# A nanobody against a DUF3227 protein

The target is a DUF3227 domain-containing protein from the TACK group of archaea, possibly represented here by a single domain.

Target sequence: MANWGARRGFVEVLRHVFRRFLCSSLGESAGEAVLFFLERDLGRDPFEVLWDDPGAFYSALERIFGAGAKVIMNILTAGVNGECGLNMSPERFIELMRSGSVKEIQSLLRKIAESYKSKEDGTK

Starting nanobody: QVQLQESGGGLVQPGGSLRLSCAASGDVSGLIALGWYRQSPGKQRELVATILLRGGGDHVYSVKGRFTISRENAKNAWYLQMNSLKPEDTGVYYCHALDHLLQSSWGQGTQVTVSS

This is the structural model for those sequences.
């Protein structure tokens, strides 16, 4: 697996950032419940799945939450847009996860992680 | 808005059992998950058991094998059966409901104390 060390670093940052998006929008218990149900359904770290197989990540959201999957995707998309200065629709983000290439999604996810680390380091 | 009320807490000896009840009132038609959490002094609130209300049936998750969550559709209620209780199970137990917009409702809590 090329860039295994870089992957691990990105996955850890993504876990922190996406957890924050969920918990700040839903409250800590509901945000943590979302991640708990995802991990139980997927059998592994949801953010490793997001990196490796974003279609499976989205499929798990639909399987677990039904209509609530759209609420989660709205929250995540708003967080990504705010973090990276983007104007992506939730429908576009879902499409990227379902049918986009893994390379395209990983490029977006890398941008999210790098933007977060830059802000964390830049003025401190 | 859903209102939740716990009952059934109390003092019990180690090895004993308790059955907690959660009664829901208000609009329960939009709920997608029901659960029980607990909080020991000085610790964070933690999940104990939950039911996902999926279209084909209930999906039950319990963190501890000694604890079983169940529900009763006709009474808008769900229960936590707690067996083989240990002192470490002492804490305030909260029932929880999650709606289709992923908003939480909480009960006020019921104290469970496991002591000789």
């Amino acid at each position: 697996m090329a860039n295994w060390g870089a992957r691990r670093g990105f996955v850890e940052v993504l876990r922190h950032v996406f957890r924050r998006f969920l918990c700040s929008s839903l409250g800590e218990s509901a945000g943590e419940a979302v991640l708990f149900f995802l991990e139980r359904d997927l059998g592994r770290d949801p953010f490793e799945v997001l990196w490796d197989d974003p279609g499976a990540f989205y499929s798990a959201l639909e399987r677990i939450f039904g209509a609530g999957a759209k609420v989660i995707m709205n929250i995540l998309t708003a967080g990504v847009n705010g973090e990276c200065g983007l104007n992506m629709s939730p429908e576009r983000f879902i499409e990227l996860m379902r049918s986009g290439s893994v390379k395209e999604i990983q490029s977006l996810l890398r941008k999210i992680a790098e933007s977060y680390k830059s802000k964390e380091d830049g003025t401190k | 808005q859903v209102q939740l009320q716990e009952s059934g807490g109390g003092l019990v000896q180690p090895g004993g059992s308790l059955r907690l009840s959660c009664a829901a009132s208000g609009d329960v038609s939009g709920l997608i998950a029901l659960g029980w959490y607990r909080q020991s002094p000085g610790k964070q609130r933690e999940l104990v058991a939950t039911i996902l209300l999926r279209g084909g049936g209930d999906h039950v998750y319990s963190v501890k094998g000694r604890f079983t969550i169940s529900r009763e559709n006709a009474k808008n209620a769900w229960y936590l059966q707690m067996n083989s209780l240990k002192p470490e199970d002492t804490g305030v137990y909260y029932c929880h409901a999650l709606d289709h917009l992923l908003q939480s409702s909480w009960g006020q809590g019921t104290q469970v104390t496991v002591s000789s």

The site is a helical surface of the target, drawn from the stretches Leu26 to Arg40 and Arg63 to Ile72. Residues are numbered sequentially along each chain, not by an antibody scheme. Every structure and binding effect described here is predicted by computation, not measured. Each round makes replacements in the template, the best design so far, and is judged against it.

## The CDR3 and CDR1 loops

Round 1 puts arginine in place of Ser104 in CDR3, and the predicted effect is negative. Neither the starting nanobody nor this variant can be placed reliably on the target, so contacts offer no explanation. Serine stays.

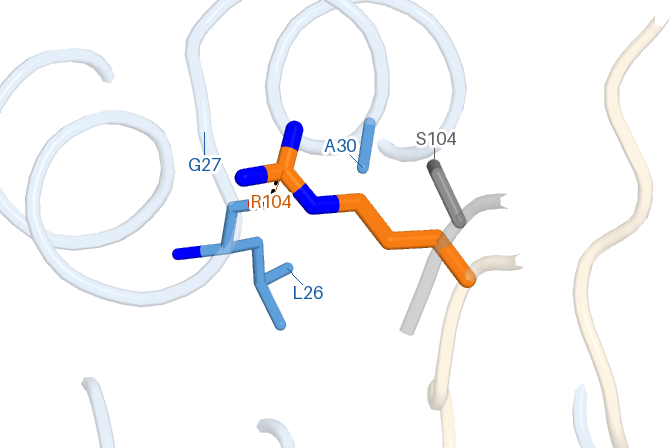
Arginine in place of Ser104 near the target's Leu26, Gly27 and Ala30, with the old side chain gray, the new one orange and target residues blue. In every panel, a dashed line is a polar contact in that particular model; the text follows the consensus of the predictions, so the two can differ.

Round 2 makes two replacements in CDR1: isoleucine in place of Val28 and isoleucine in place of Leu34. Their joint predicted effect is strongly positive, and both enter the template. The complex now has a well-defined geometry, yet neither isoleucine touches the target consistently. They may help shape the loop or its support, but their contributions cannot be separated.

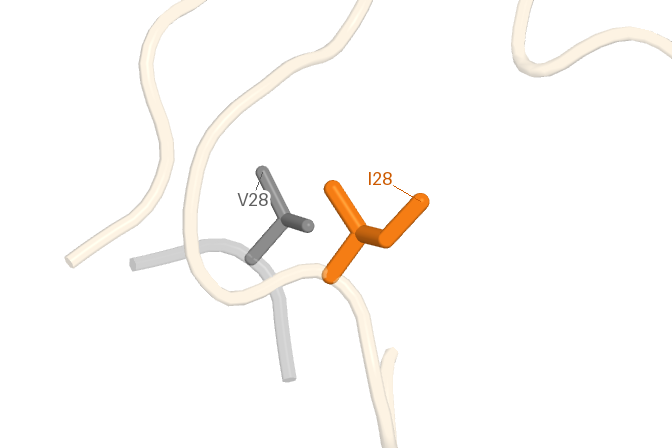
Isoleucine in place of Val28, with no target residue close enough to draw.

In round 3, asparagine in place of Leu102 in CDR3 has a strongly negative predicted effect. The leucine nestles among the target's Leu26, Phe65, Gly68, Val71 and Ile72, whereas the variant has no dependable placement. An amide needs hydrogen-bond partners, and this nonpolar hollow probably offers too few. Leucine is retained.

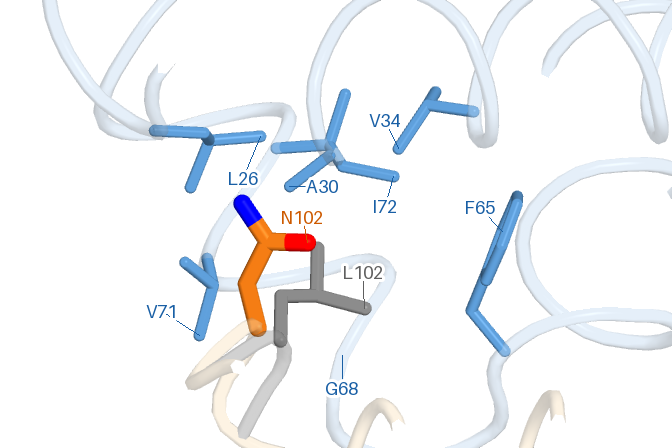
Asparagine in place of Leu102, overlaid on the template's pose among the target's Leu26, Phe65, Gly68, Val71 and Ile72.

Round 4 tries glutamine in place of Leu98, also in CDR3. The predicted effect is negative and large, and the template stands. Leucine only grazes the target's Ala30, yet with glutamine the docking becomes uncertain. So light a contact hardly explains the loss; leucine may also support its own loop.

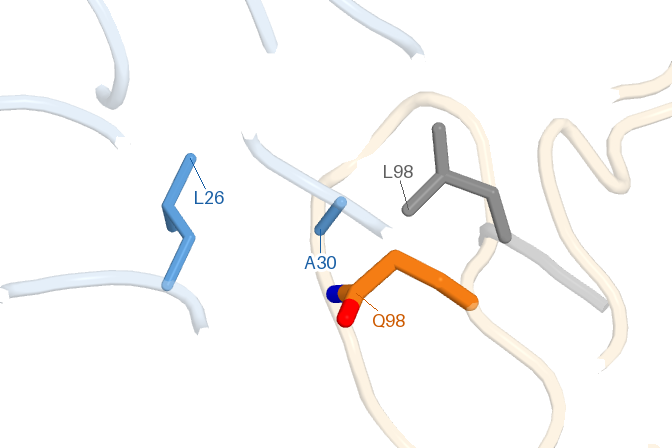
Glutamine in place of Leu98, near the target's Leu26 and Ala30.

## The CDR2 loop

With histidine in place of Thr50, round 5 gives a sharply negative predicted effect. Threonine rests against the target's Phe36 and Phe37, and the variant lacks a clear binding mode. The imidazole ring is plausibly too bulky beside the two phenylalanines. Threonine remains.

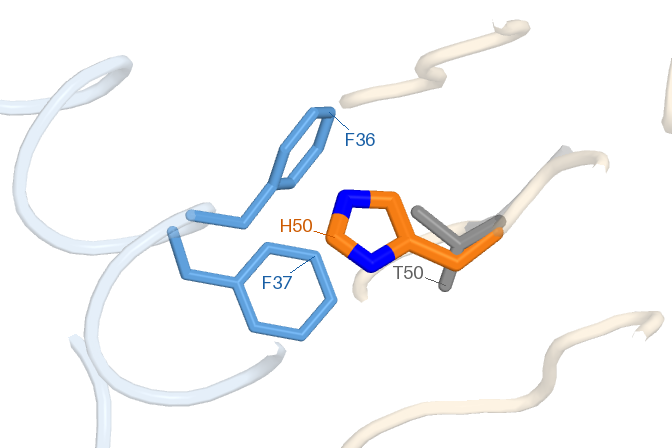
Histidine in place of Thr50, overlaid on the template's pose beside the target's Phe36 and Phe37.

Round 6 introduces glutamine in place of Gly55, again with a strongly negative predicted effect. The glycine makes no lasting contact with the target, but the complex is poorly defined without it. Glycine permits backbone angles that other residues resist, which CDR2 may need here. It is kept.

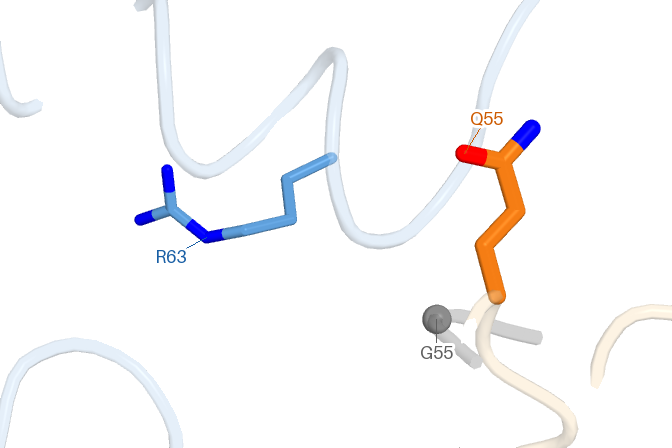
Glutamine in place of Gly55, overlaid on the template's pose near the target's Arg63.

## CDR3 and the surface around the target's Ala30

Round 7 places asparagine in place of His100 in CDR3. The predicted effect is positive, and the template takes it up. Both residues form the same backbone-to-backbone hydrogen bond with the target's Gly68. The differences lie elsewhere: the nanobody's Leu98 settles against the target's Ala30, while its framework Tyr37 loses a hydrogen bond to the backbone of the target's Ser29. The smaller side chain may let CDR3 seat more closely.

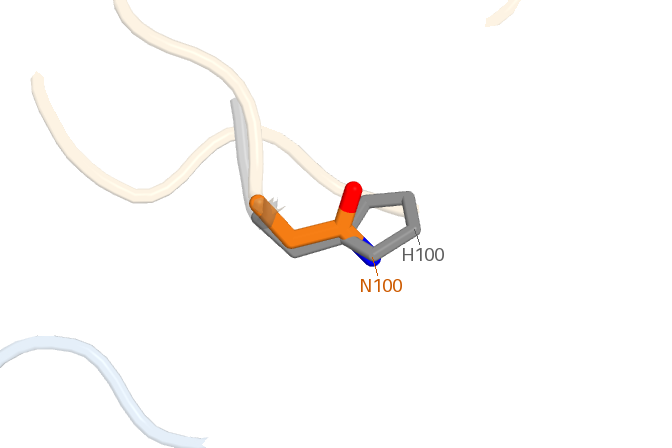
Asparagine in place of His100, with no target residue near enough to show.

Round 8 combines valine in place of Thr50 with aspartate in place of Leu98. The predicted effect is heavily negative, and neither is adopted. The old residues meet the target's Phe36, Phe37 and Ala30; the variant finds no reliable orientation. Valine nearly matches threonine in shape, so a charge beside nonpolar Ala30 is the likelier culprit, though the pairing leaves this unproven.

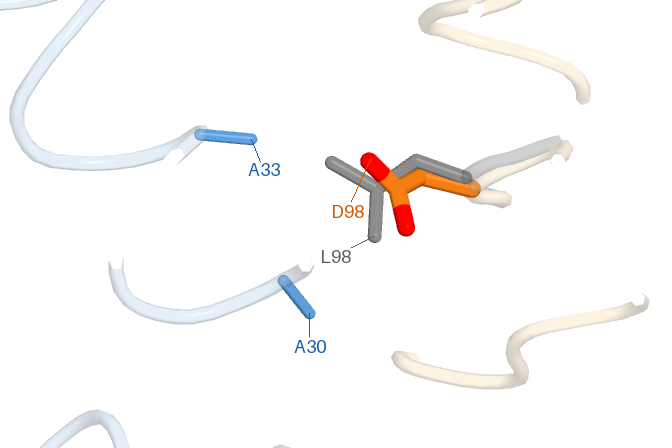
Aspartate in place of Leu98, overlaid on the template's pose near the target's Ala30 and Ala33.

For histidine in place of Leu102, in round 9, the predicted effect is strongly negative. Leucine's fit between the target's Leu26, Phe65, Val71 and Ile72 gives way to an unresolved complex. A flat, polar ring seems no better suited to this hollow than an amide, and leucine stays.

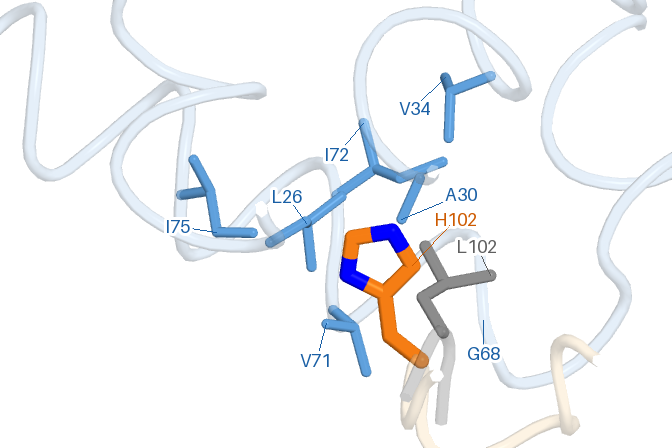
Histidine in place of Leu102, overlaid on the template's pose among the target's Leu26, Gly68, Val71 and Ile72.

## The surface around the target's Phe37 and Ile64

Round 10 sets glutamate in place of Leu52 in CDR2. A large negative effect is predicted, so the template is unchanged. Leucine lies snugly against the target's Phe37 and Ile64; glutamate merely brushes them, and the nanobody moves on the target. Shielding a carboxylate from water is costly, and these hydrocarbon side chains presumably give nothing in return.

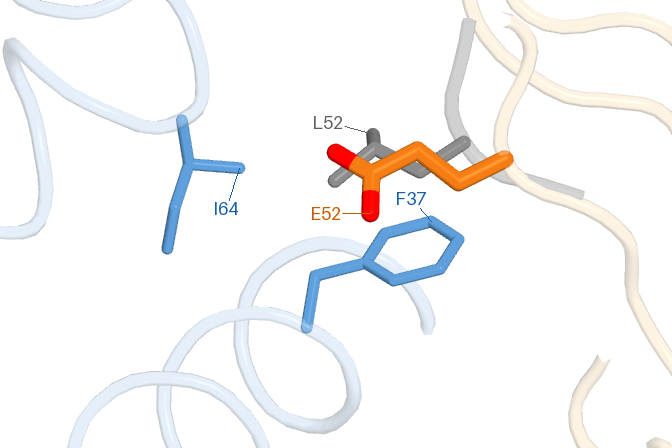
Glutamate in place of Leu52, beside the target's Phe37 and Ile64.

Glutamate in place of the nanobody's Ala33, in CDR1, gives round 11 a strongly negative predicted effect. Alanine's methyl group meets the target's Phe37, and the variant cannot be positioned with confidence. Extra length, charge or both could be responsible. Alanine is retained.

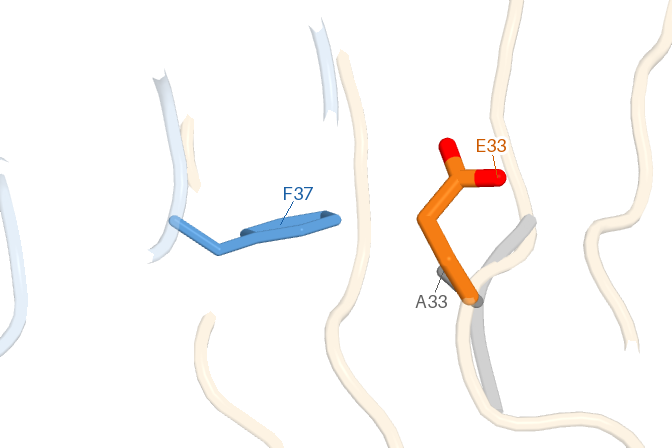
Glutamate in place of the nanobody's Ala33, overlaid on the template's pose beside the target's Phe37.

Round 12 uses serine in place of Arg54 in CDR2. Here the predicted effect is positive, and serine joins the template. Arginine only skims the target's Arg63 and Ile64, whereas serine forms a hydrogen bond to the backbone of Ile64. A short polar residue appears to suit this close approach, and removing a positive charge near Arg63 may also help.

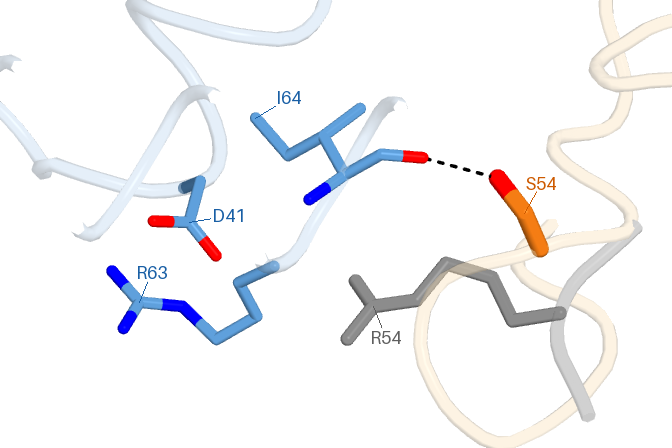
Serine in place of Arg54, near the target's Asp41, Arg63 and Ile64.

Round 13 follows with tryptophan in place of Ser54, and the predicted effect is strongly negative. Where serine bonds to the target's Ile64, the variant yields no trustworthy arrangement. The indole probably crowds a position at which serine also outperforms the long arginine. Serine stays.

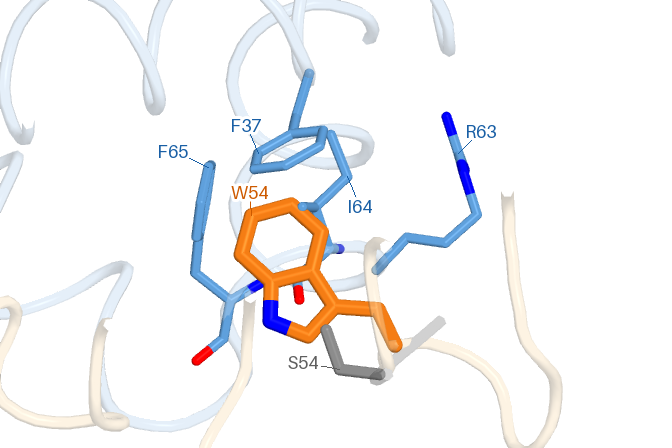
Tryptophan in place of Ser54, overlaid on the template's pose near the target's Phe37, Arg63, Ile64 and Phe65.

Round 14 pairs tyrosine in place of Leu52 with methionine in place of Leu98. Together they have a large negative predicted effect and are dropped. The leucines cover the target's Phe37, Ile64 and Ala30, but the variant's docking is indeterminate. Both newcomers are largely hydrophobic, which suggests that shape matters too, although neither can be blamed alone.

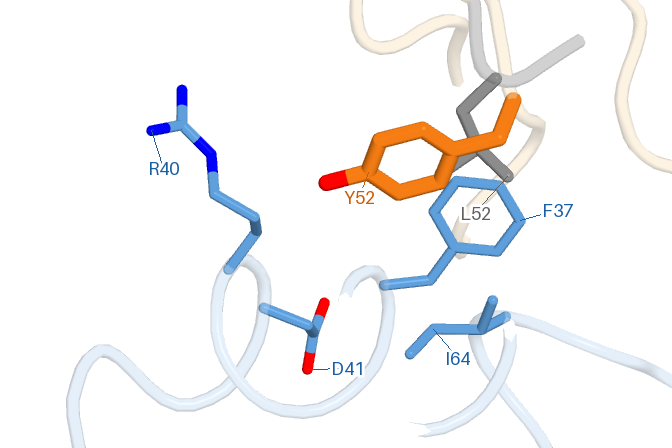
Tyrosine in place of Leu52, near the target's Phe37, Arg40, Asp41 and Ile64.

## CDR3 and the surface around the target's Gly68

In round 15, isoleucine in place of Leu102 has an essentially neutral predicted effect. It meets the same target residues: Leu26, Phe65, Gly68, Val71 and Ile72. The hollow apparently accepts either branching pattern at this size and hydrophobicity. With no clear gain, the template keeps leucine.

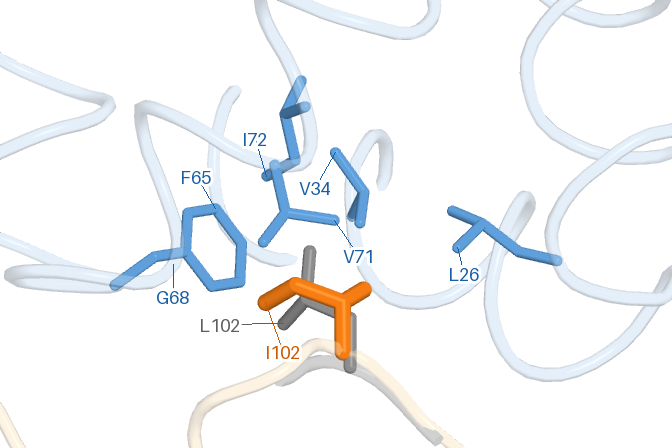
Isoleucine in place of Leu102, among the target's Leu26, Phe65, Gly68, Val71 and Ile72.

Round 16 tests tyrosine in place of Leu102. The predicted effect is strongly negative, and leucine remains. The variant has no settled geometry to match leucine's seat in the hollow. Taken with asparagine, histidine and isoleucine, this points to a space suited to a medium-sized aliphatic group, for which a phenol is too long or too polar.

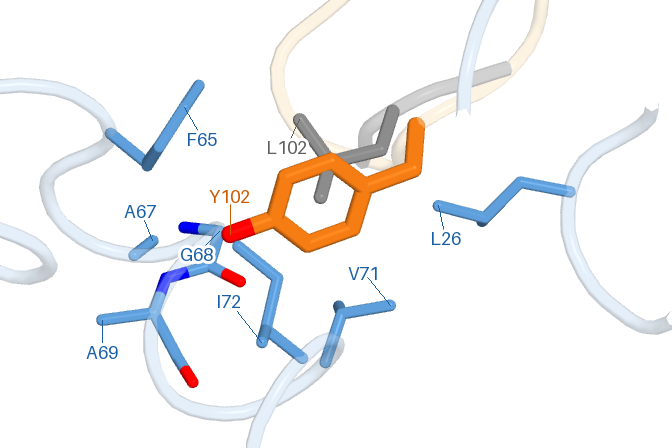
Tyrosine in place of Leu102, overlaid on the template's pose among the target's Leu26, Phe65, Gly68, Val71 and Ile72.

Tyrosine in place of Asn100 gives round 17 a large negative predicted effect and is not carried forward. In the current template, asparagine lightly touches the target's Ala67 and Gly68; tyrosine grazes only Gly68. The nanobody is displaced, so that its Thr50 and Val63 leave the target's Phe36 and its Leu98 leaves Ala30. Since asparagine also does better than histidine, a ring here may hinder seating across the interface.

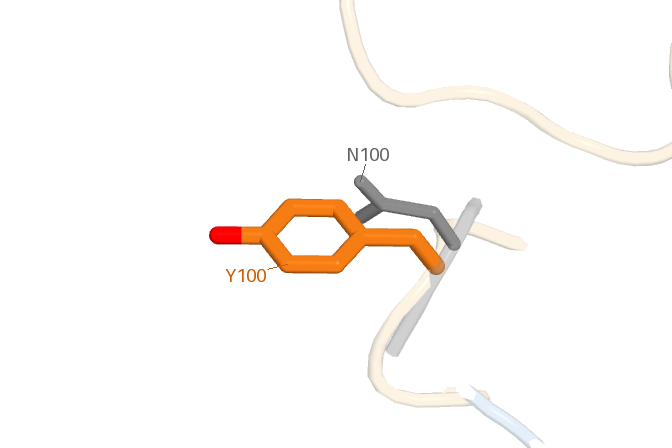
Tyrosine in place of Asn100, with no target residue close enough to draw.

## The whole interface

The best design is the template from round 12, carrying Ile28, Ile34, Ser54 and Asn100. Its predicted binding is far better than that of the starting nanobody, and its interface is modelled with confidence.

Final nanobody: QVQLQESGGGLVQPGGSLRLSCAASGDISGLIAIGWYRQSPGKQRELVATILLSGGGDHVYSVKGRFTISRENAKNAWYLQMNSLKPEDTGVYYCHALDNLLQSSWGQGTQVTVSS

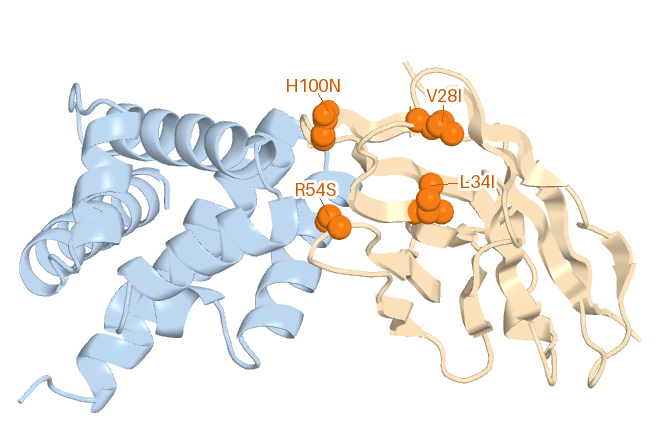
The final complex, with the target pale blue, the nanobody pale orange and the side chains that differ from the start as orange spheres.

The predictions favor a closely fitted, mostly nonpolar interface. In CDR3, position 102 calls for leucine or isoleucine in the hollow formed by the target's Leu26, Phe65, Gly68, Val71 and Ile72, and Leu98 covers the target's Ala30. Around the target's Phe36, Phe37 and Ile64, they favor the nanobody's compact Ala33 and Thr50, its aliphatic Leu52, and a small hydrogen-bonding residue at position 54.

Other contacts go untested: the nanobody's Ile32 meets the target's Phe65, while in the framework Tyr61 meets the target's Phe36, Phe37 and Arg40, Val63 meets Phe36, and Tyr37 and Trp106 meet Ser29.

The predictions also favor keeping the nanobody's Ile28 and Ile34 pair, Gly55 and Asn100, despite little or no direct contact. They weigh against charged or amide side chains on the nonpolar patches, and against rings at nanobody positions 50, 54, 100 and 102.